# Exploring a minibinder against flavin reductase

The target is flavin reductase from Chloroflexota.

Target sequence: MPLLKNDEETTMSDYELTGTRVEVLRHIPYGIHIITTRDHEGLHAASVSWVMQVSFEPTRLAVALRTPSRILQHVLNSQVFALNLIGREQADMAHAFFRYTHAGFDQDTLNGYRCRPGETACPLFVEAAAWIECQNVCTIQDCGDHTLIIADVVEVGMRPGAFVPLDLWESPWSYGG

Starting minibinder: MERLTREDFERLFERLKGKSIKRIAEEIAAALRESGESLSEETIARFLRRGGKNLSEVISAIEYAARSQ

The two are predicted to dock like this:
Amino acid sequence: MPLLKNDEETTMSDYELTGTRVEVLRHIPYGIHIITTRDHEGLHAASVSWVMQVSFEPTRLAVALRTPSRILQHVLNSQVFALNLIGREQADMAHAFFRYTHAGFDQDTLNGYRCRPGETACPLFVEAAAWIECQNVCTIQDCGDHTLIIADVVEVGMRPGAFVPLDLWESPWSYGG
Amino acid sequence: MERLTREDFERLFERLKGKSIKRIAEEIAAALRESGESLSEETIARFLRRGGKNLSEVISAIEYAARSQ
């Protein structure tokens, strides 16, 4: 790297790189989903975007959750969770769970949305287009300000008919960059 | 009718220590019915298999599923 070029480019390249970095990282496609679990303190839900499949055999998902967060603590307590996949028309539902939500065991709603226990006893939203139930949660540490959890997929389901998933890119929100 | 407390479940599981999953599921289902709740033996057995040694998780699964009937 030439010394003269470094001096002349530092202001411009640093500023442009910062703006380009955020824009590029936001082009990674993600959905917006609602993660649910239950433990001895009740039912728990929060919206989540950073989800990916990481294995075919066994079928596994990875989810990145803020460190610390109440939803992370409860998923680790229970060792189960469900991802509730919602459609593009359900942005208000995703927004309702941007704040961590909790309910007792005798409640059949979370934030006014009806739910029922799945095969893992995780809450599944009746209005969700699809759901993925996971167990055997393990963690990857030192990922920065999120903890990566990895779990086995053990049950899946879907409402009849096709749906267009709620897409972070097309939403009024951002998470990333 | 009074629902089984977490302490009630803990006492039941201690009494049933060493029994088969089938026997434990039968006894838990019966105790739930006596308390006015309902959950199938098949569902309880599934929670037992999935929960492994984590008794707190198994009890939480049973509590939620039984109260949602």

Every structure here, and every gain, loss or neutral effect, is estimated by computation rather than measured.

## Mutant 1

Arg46, in the binder's third helix, forms a salt bridge with target Glu119 and hydrogen-bonds to its backbone. What does Arg46→Tyr do?

The replacement is expected to hurt, so the starting design remains the running best. The mutant cannot be placed reliably on the target, probably because neutral tyrosine cannot pair with the glutamate's charge.

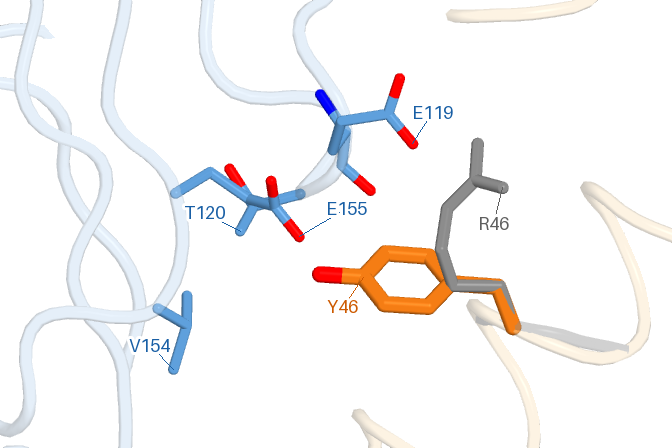
Arg46→Tyr near target Glu119 and Thr120, with the old side chain gray, the new one orange and target residues blue. Each close-up shows one of several predicted models, with close polar atoms joined by dashes; a bond that most other predictions lack is treated as absent in the text.

## Mutant 2

A turn further along, binder Arg50 hydrogen-bonds to the backbone of target Glu119 and rests against Thr120 and Gln135. How does Arg50→Ile fare?

It is expected to help greatly and becomes the running best. Isoleucine keeps only the Thr120 contact, but binder Arg46 now packs against Glu119, while binder Ser60 gains a hydrogen bond to target Arg38 and contact with Phe105. A compact nonpolar side chain may let the wider interface settle closer.

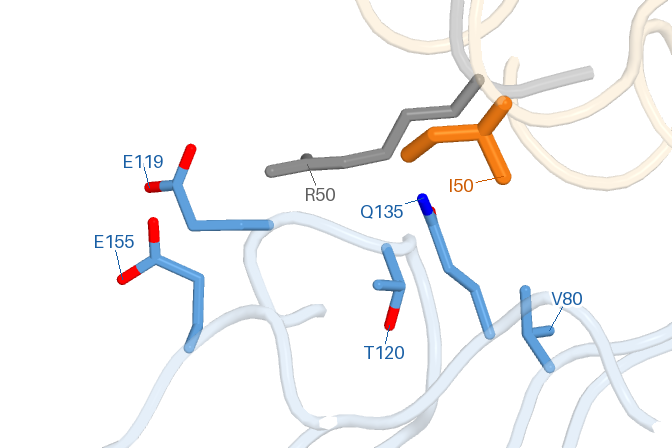
Arg50→Ile with target Glu119, Thr120 and Gln135.

## Mutant 3

Glu57, in the binder's fourth helix, touches target Ser78 and holds Arg38 through a salt bridge and a backbone hydrogen bond. What follows from Glu57→Arg?

This change is expected to hurt and is dropped. Arginine keeps the backbone bond and Ser78 contact, and reaches target Gln79 and the backbone of Asn77. The salt bridge is gone, however, and a positive charge beside Arg38 is probably unwelcome.

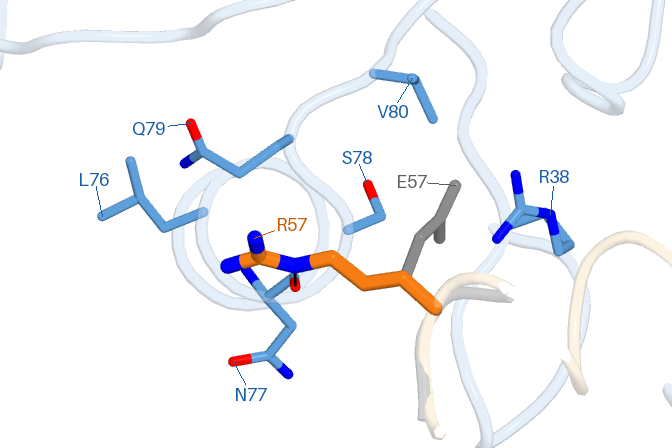
Glu57→Arg with target Arg38, Asn77, Ser78 and Gln79.

## Mutant 4

Binder Ser60, also in helix 4, hydrogen-bonds to target Arg38 and lies against Asp39 and Phe105. What is the effect of Ser60→Gly?

Glycine is expected to hurt badly, and serine stays. No dependable bound arrangement emerges. Losing the hydroxyl removes a hydrogen-bonding group, and glycine's flexibility may also loosen the helix.

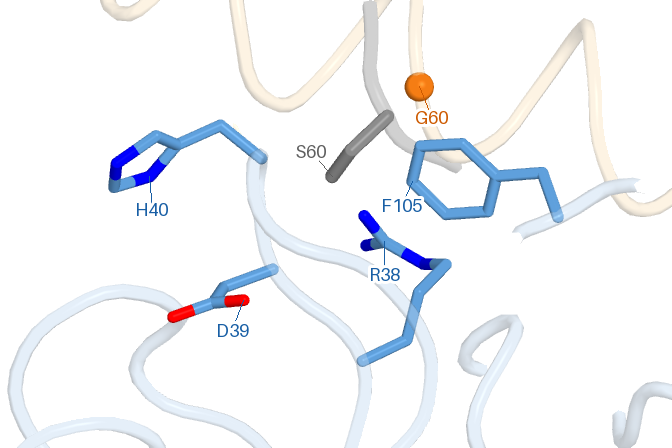
Ser60→Gly with target Arg38, Asp39 and Phe105.

## Mutant 5

Phe47, in binder helix 3, leans on target Ala121. What happens with Phe47→Tyr?

The replacement is expected to help, and it joins Ile50 in the running best. The ring still meets Ala121 and finds no new partner, so the contacts do not explain the gain.

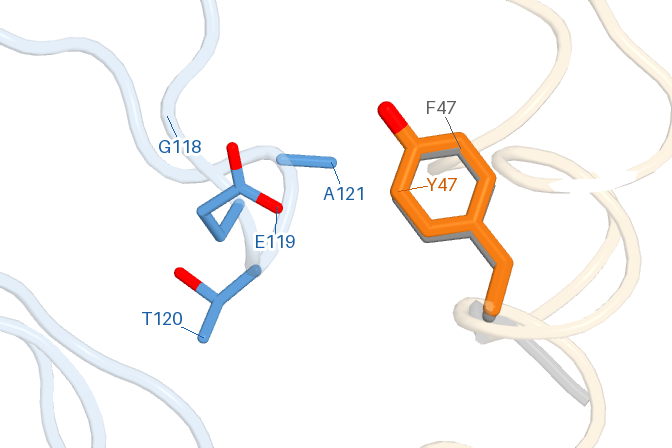
Phe47→Tyr with target Gly118, Glu119, Thr120 and Ala121.

## Mutant 6

Binder Glu63, within helix 4, packs against target Phe105. How does Glu63→Pro compare with the running best?

Proline is expected to hurt severely and is not kept. The mutant's position on the target is uncertain. Proline lacks the backbone NH that a helix needs, so it probably distorts this central part of the binding surface.

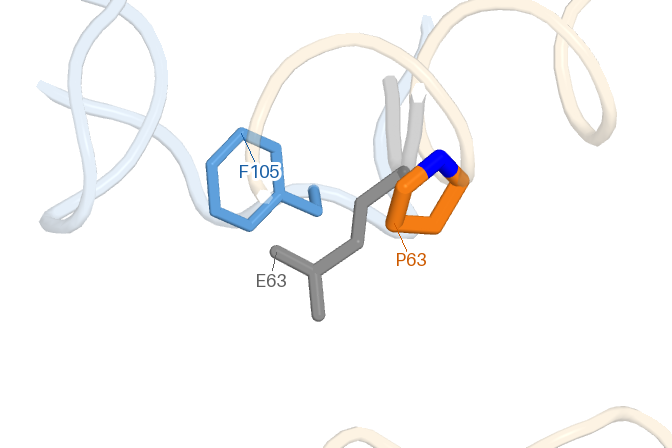
Glu63→Pro beside target Phe105.

## Mutant 7

In the running best, binder Ser60 sits against target Asp39 and Phe105 and hydrogen-bonds to the backbone of His40. What does Ser60→Arg bring?

It is expected to hurt a great deal, so serine again stays. The model offers no trustworthy complex. Arginine may be too large for the space, and its charge would lie near target Arg38. Together with the glycine result, this suggests a site suited to a small polar side chain.

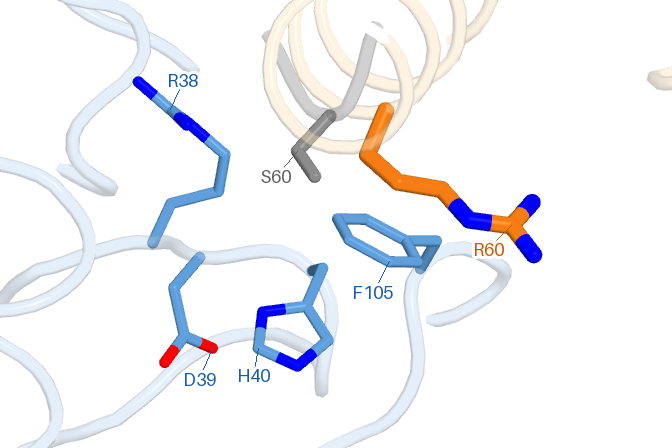
Ser60→Arg with target Arg38, Asp39, His40 and Phe105.

## Mutant 8

In helix 4, binder Tyr64 nestles among target Arg38, Leu43, Phe105, Arg116, Pro117, Ala121 and Pro123, while neighboring Ala65 only grazes Pro117. What comes of combining Tyr64→Phe and Ala65→Trp?

The pair is expected to hurt heavily, and neither is carried forward. No convincing binding mode is found. The lost hydroxyl, the added bulk or both could be responsible, and this mutant cannot separate them.

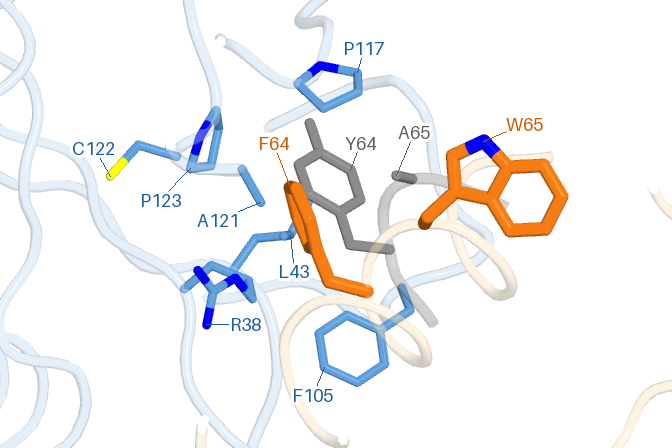
Tyr64→Phe and Ala65→Trp with target Arg38, Leu43, Phe105, Pro117, Ala121 and Pro123.

## Mutant 9

Binder Glu63 still rests on target Phe105. How does the shorter acid fare in Glu63→Asp?

Aspartate is expected to hurt, leaving the running best unchanged. It still touches Phe105, but binder Tyr64 loses contact with target Arg116. Aspartate suits helices less well than glutamate and holds its charge nearer the backbone, which may unsettle the neighboring tyrosine.

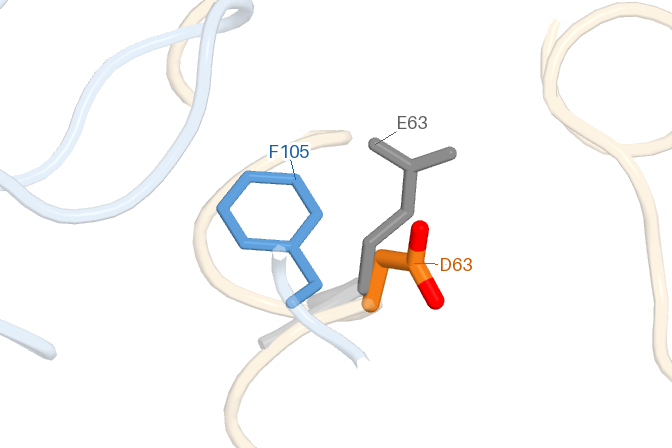
Glu63→Asp beside target Phe105.

## Mutant 10

Binder Tyr64 fills the largely nonpolar pocket lined by target Leu43, Phe105, Pro117, Ala121 and Pro123, and also touches Arg38 and Arg116. What does Tyr64→Trp do?

It is expected to hurt markedly, and tyrosine is retained. Tryptophan occupies the pocket, adding target Cys115, Cys122 and a hydrogen bond to the Gln107 backbone, but leaves Arg38. Elsewhere, binder Tyr47 and Glu57 gain hydrogen bonds to target Gly118 and His40, respectively. Yet binder Arg46 loses its bond to the Glu119 backbone, and binder Glu63 parts from Phe105. The larger ring seems to shift the binder, at a cost the new contacts do not repay.

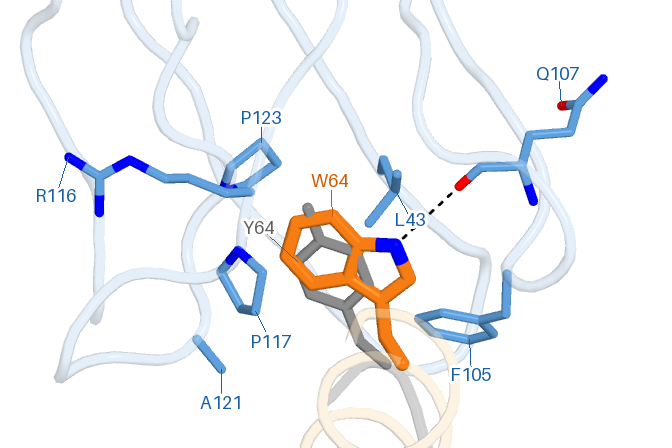
Tyr64→Trp with target Leu43, Phe105, Gln107, Pro117, Ala121 and Pro123.

## Mutant 11

With binder Tyr64 in that same pocket, between target Leu43, Phe105 and their neighbors, what is the result of Tyr64→Met?

This replacement is expected to hurt sharply and is set aside. The mutant settles into no clear position. Greasiness alone appears insufficient: considering tryptophan too, the pocket probably favors tyrosine's particular size and shape.

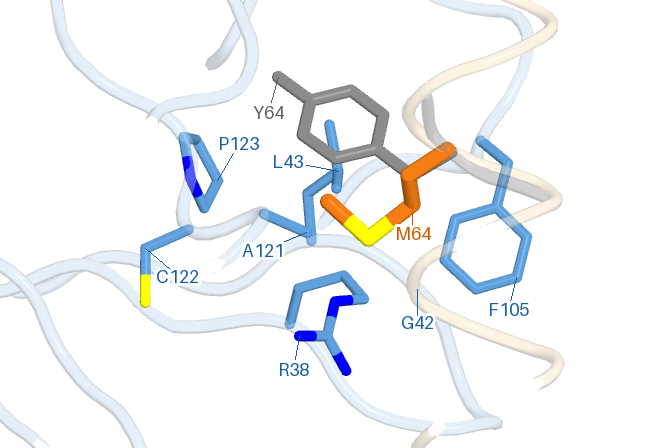
Tyr64→Met with target Arg38, Leu43, Phe105, Ala121 and Pro123.

## Mutant 12

Arg6, in binder helix 1, just brushes target His40, while binder Glu57 forms a salt bridge with Arg38 and touches Ser78. What happens when Arg6→Tyr accompanies Glu57→Ser?

Together they are expected to help, and both enter the running best. Tyr6 remains at the fringe of His40. Ser57 hydrogen-bonds to target Arg38 and the Ser78 backbone while packing against Ser78, and binder Ile50 gains contact with Gln135. A short polar side chain may fit well here, though neither replacement is tested alone, so the credit cannot be assigned.

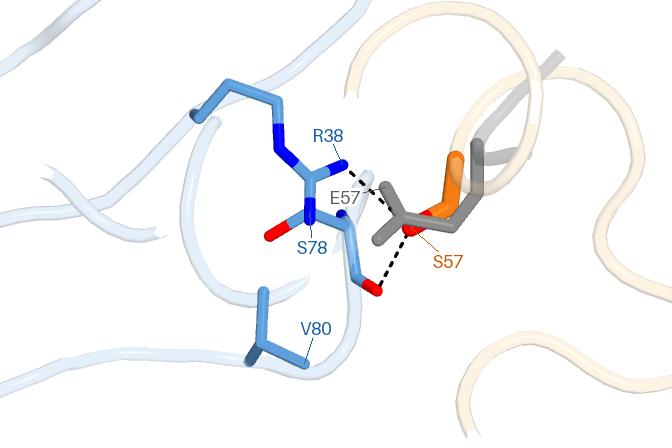
Glu57→Ser with target Arg38, Ser78 and Val80.

## Mutant 13

Binder Ala65 makes only glancing contact with target Pro117. What does Ala65→Ser change?

It is expected to make little difference, so alanine stays. Serine lightly touches Pro117 and Ala121, probably too loosely to matter.

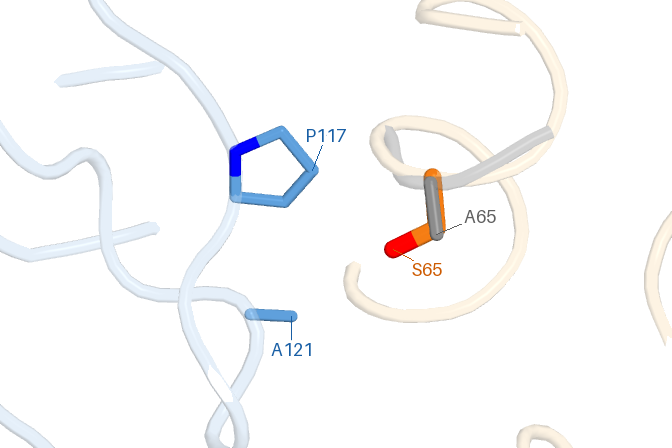
Ala65→Ser with target Pro117 and Ala121.

## Mutant 14

Binder Glu63 continues to lie against target Phe105. How does Glu63→Asn fare?

The expected effect is about neutral, and glutamate is kept. Asparagine preserves the Phe105 contact, so a negative charge seems unnecessary. Since similarly sized aspartate is expected to hurt, its problem may be a charge on a short side chain rather than length alone.

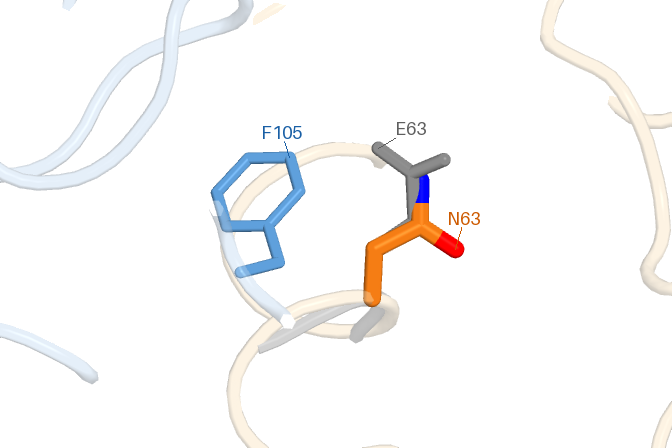
Glu63→Asn beside target Phe105.

## Mutant 15

Arg3, in a loop near the binder's start, skims target Asp106. Binder Arg46 grips Glu119 through packing, a salt bridge and a bond to its backbone. What do Arg3→Phe and Arg46→His do together?

They are expected to hurt substantially, and both are discarded. Phe3 has no consistent target partner. His46 keeps only the bond to the Glu119 backbone, and binder Ile50 loses Gln135. The missing salt bridge is a plausible cause, in line with Arg46→Tyr, but Phe3 may contribute.

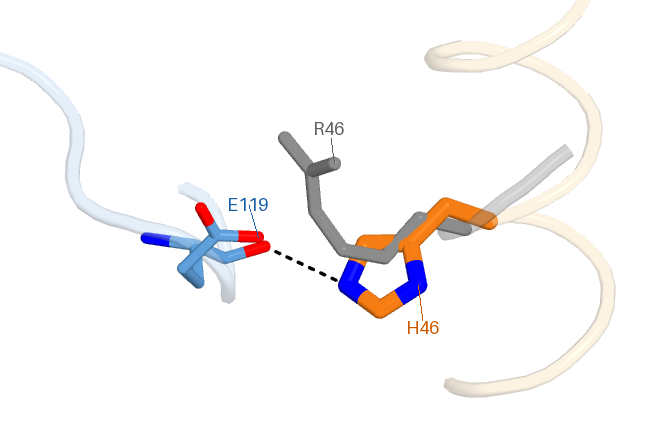
Arg46→His beside target Glu119.

## What this target wants from a binder

The overall best is mutant 12, carrying Arg6→Tyr, Phe47→Tyr, Arg50→Ile and Glu57→Ser. Its interface is modelled with confidence, and it is predicted to be far better than the start.

Final sequence: MERLTYEDFERLFERLKGKSIKRIAEEIAAALRESGESLSEETIARYLRIGGKNLSSVISAIEYAARSQ

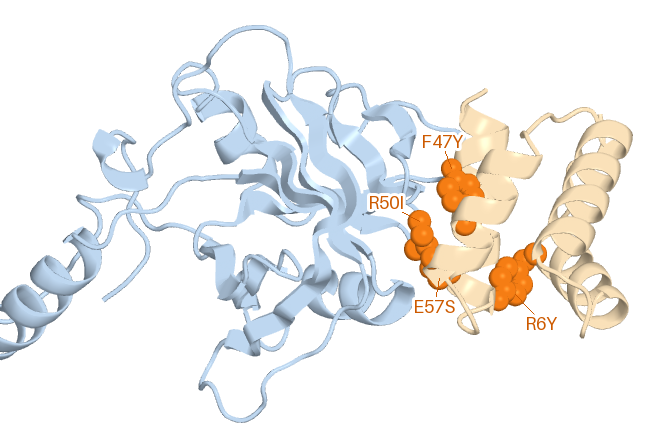
The whole final complex, with the target pale blue, the binder pale orange and side chains that differ from the start as orange spheres.

The predictions favor an interface carried by binder helices 3 and 4. On helix 3, they favor positively charged Arg46 against target Glu119, aromatic Tyr47 on Ala121, and compact, nonpolar Ile50 against Thr120 and Gln135.

On helix 4, they favor Tyr64 in the pocket around target Leu43, Phe105 and Pro117, and small, polar Ser60 beside Arg38 and Asp39. Ser57 bonds to Arg38 and Ser78, though its benefit is seen only alongside Tyr6. Binder position 63 accepts glutamate or asparagine against Phe105, and position 65 accepts alanine or serine.

The predictions argue against giving up the binder's Arg46 salt bridge, placing arginine at 57 or 60 near target Arg38, using glycine at 60 or proline or aspartate at 63, and exchanging Tyr64 for tryptophan or methionine.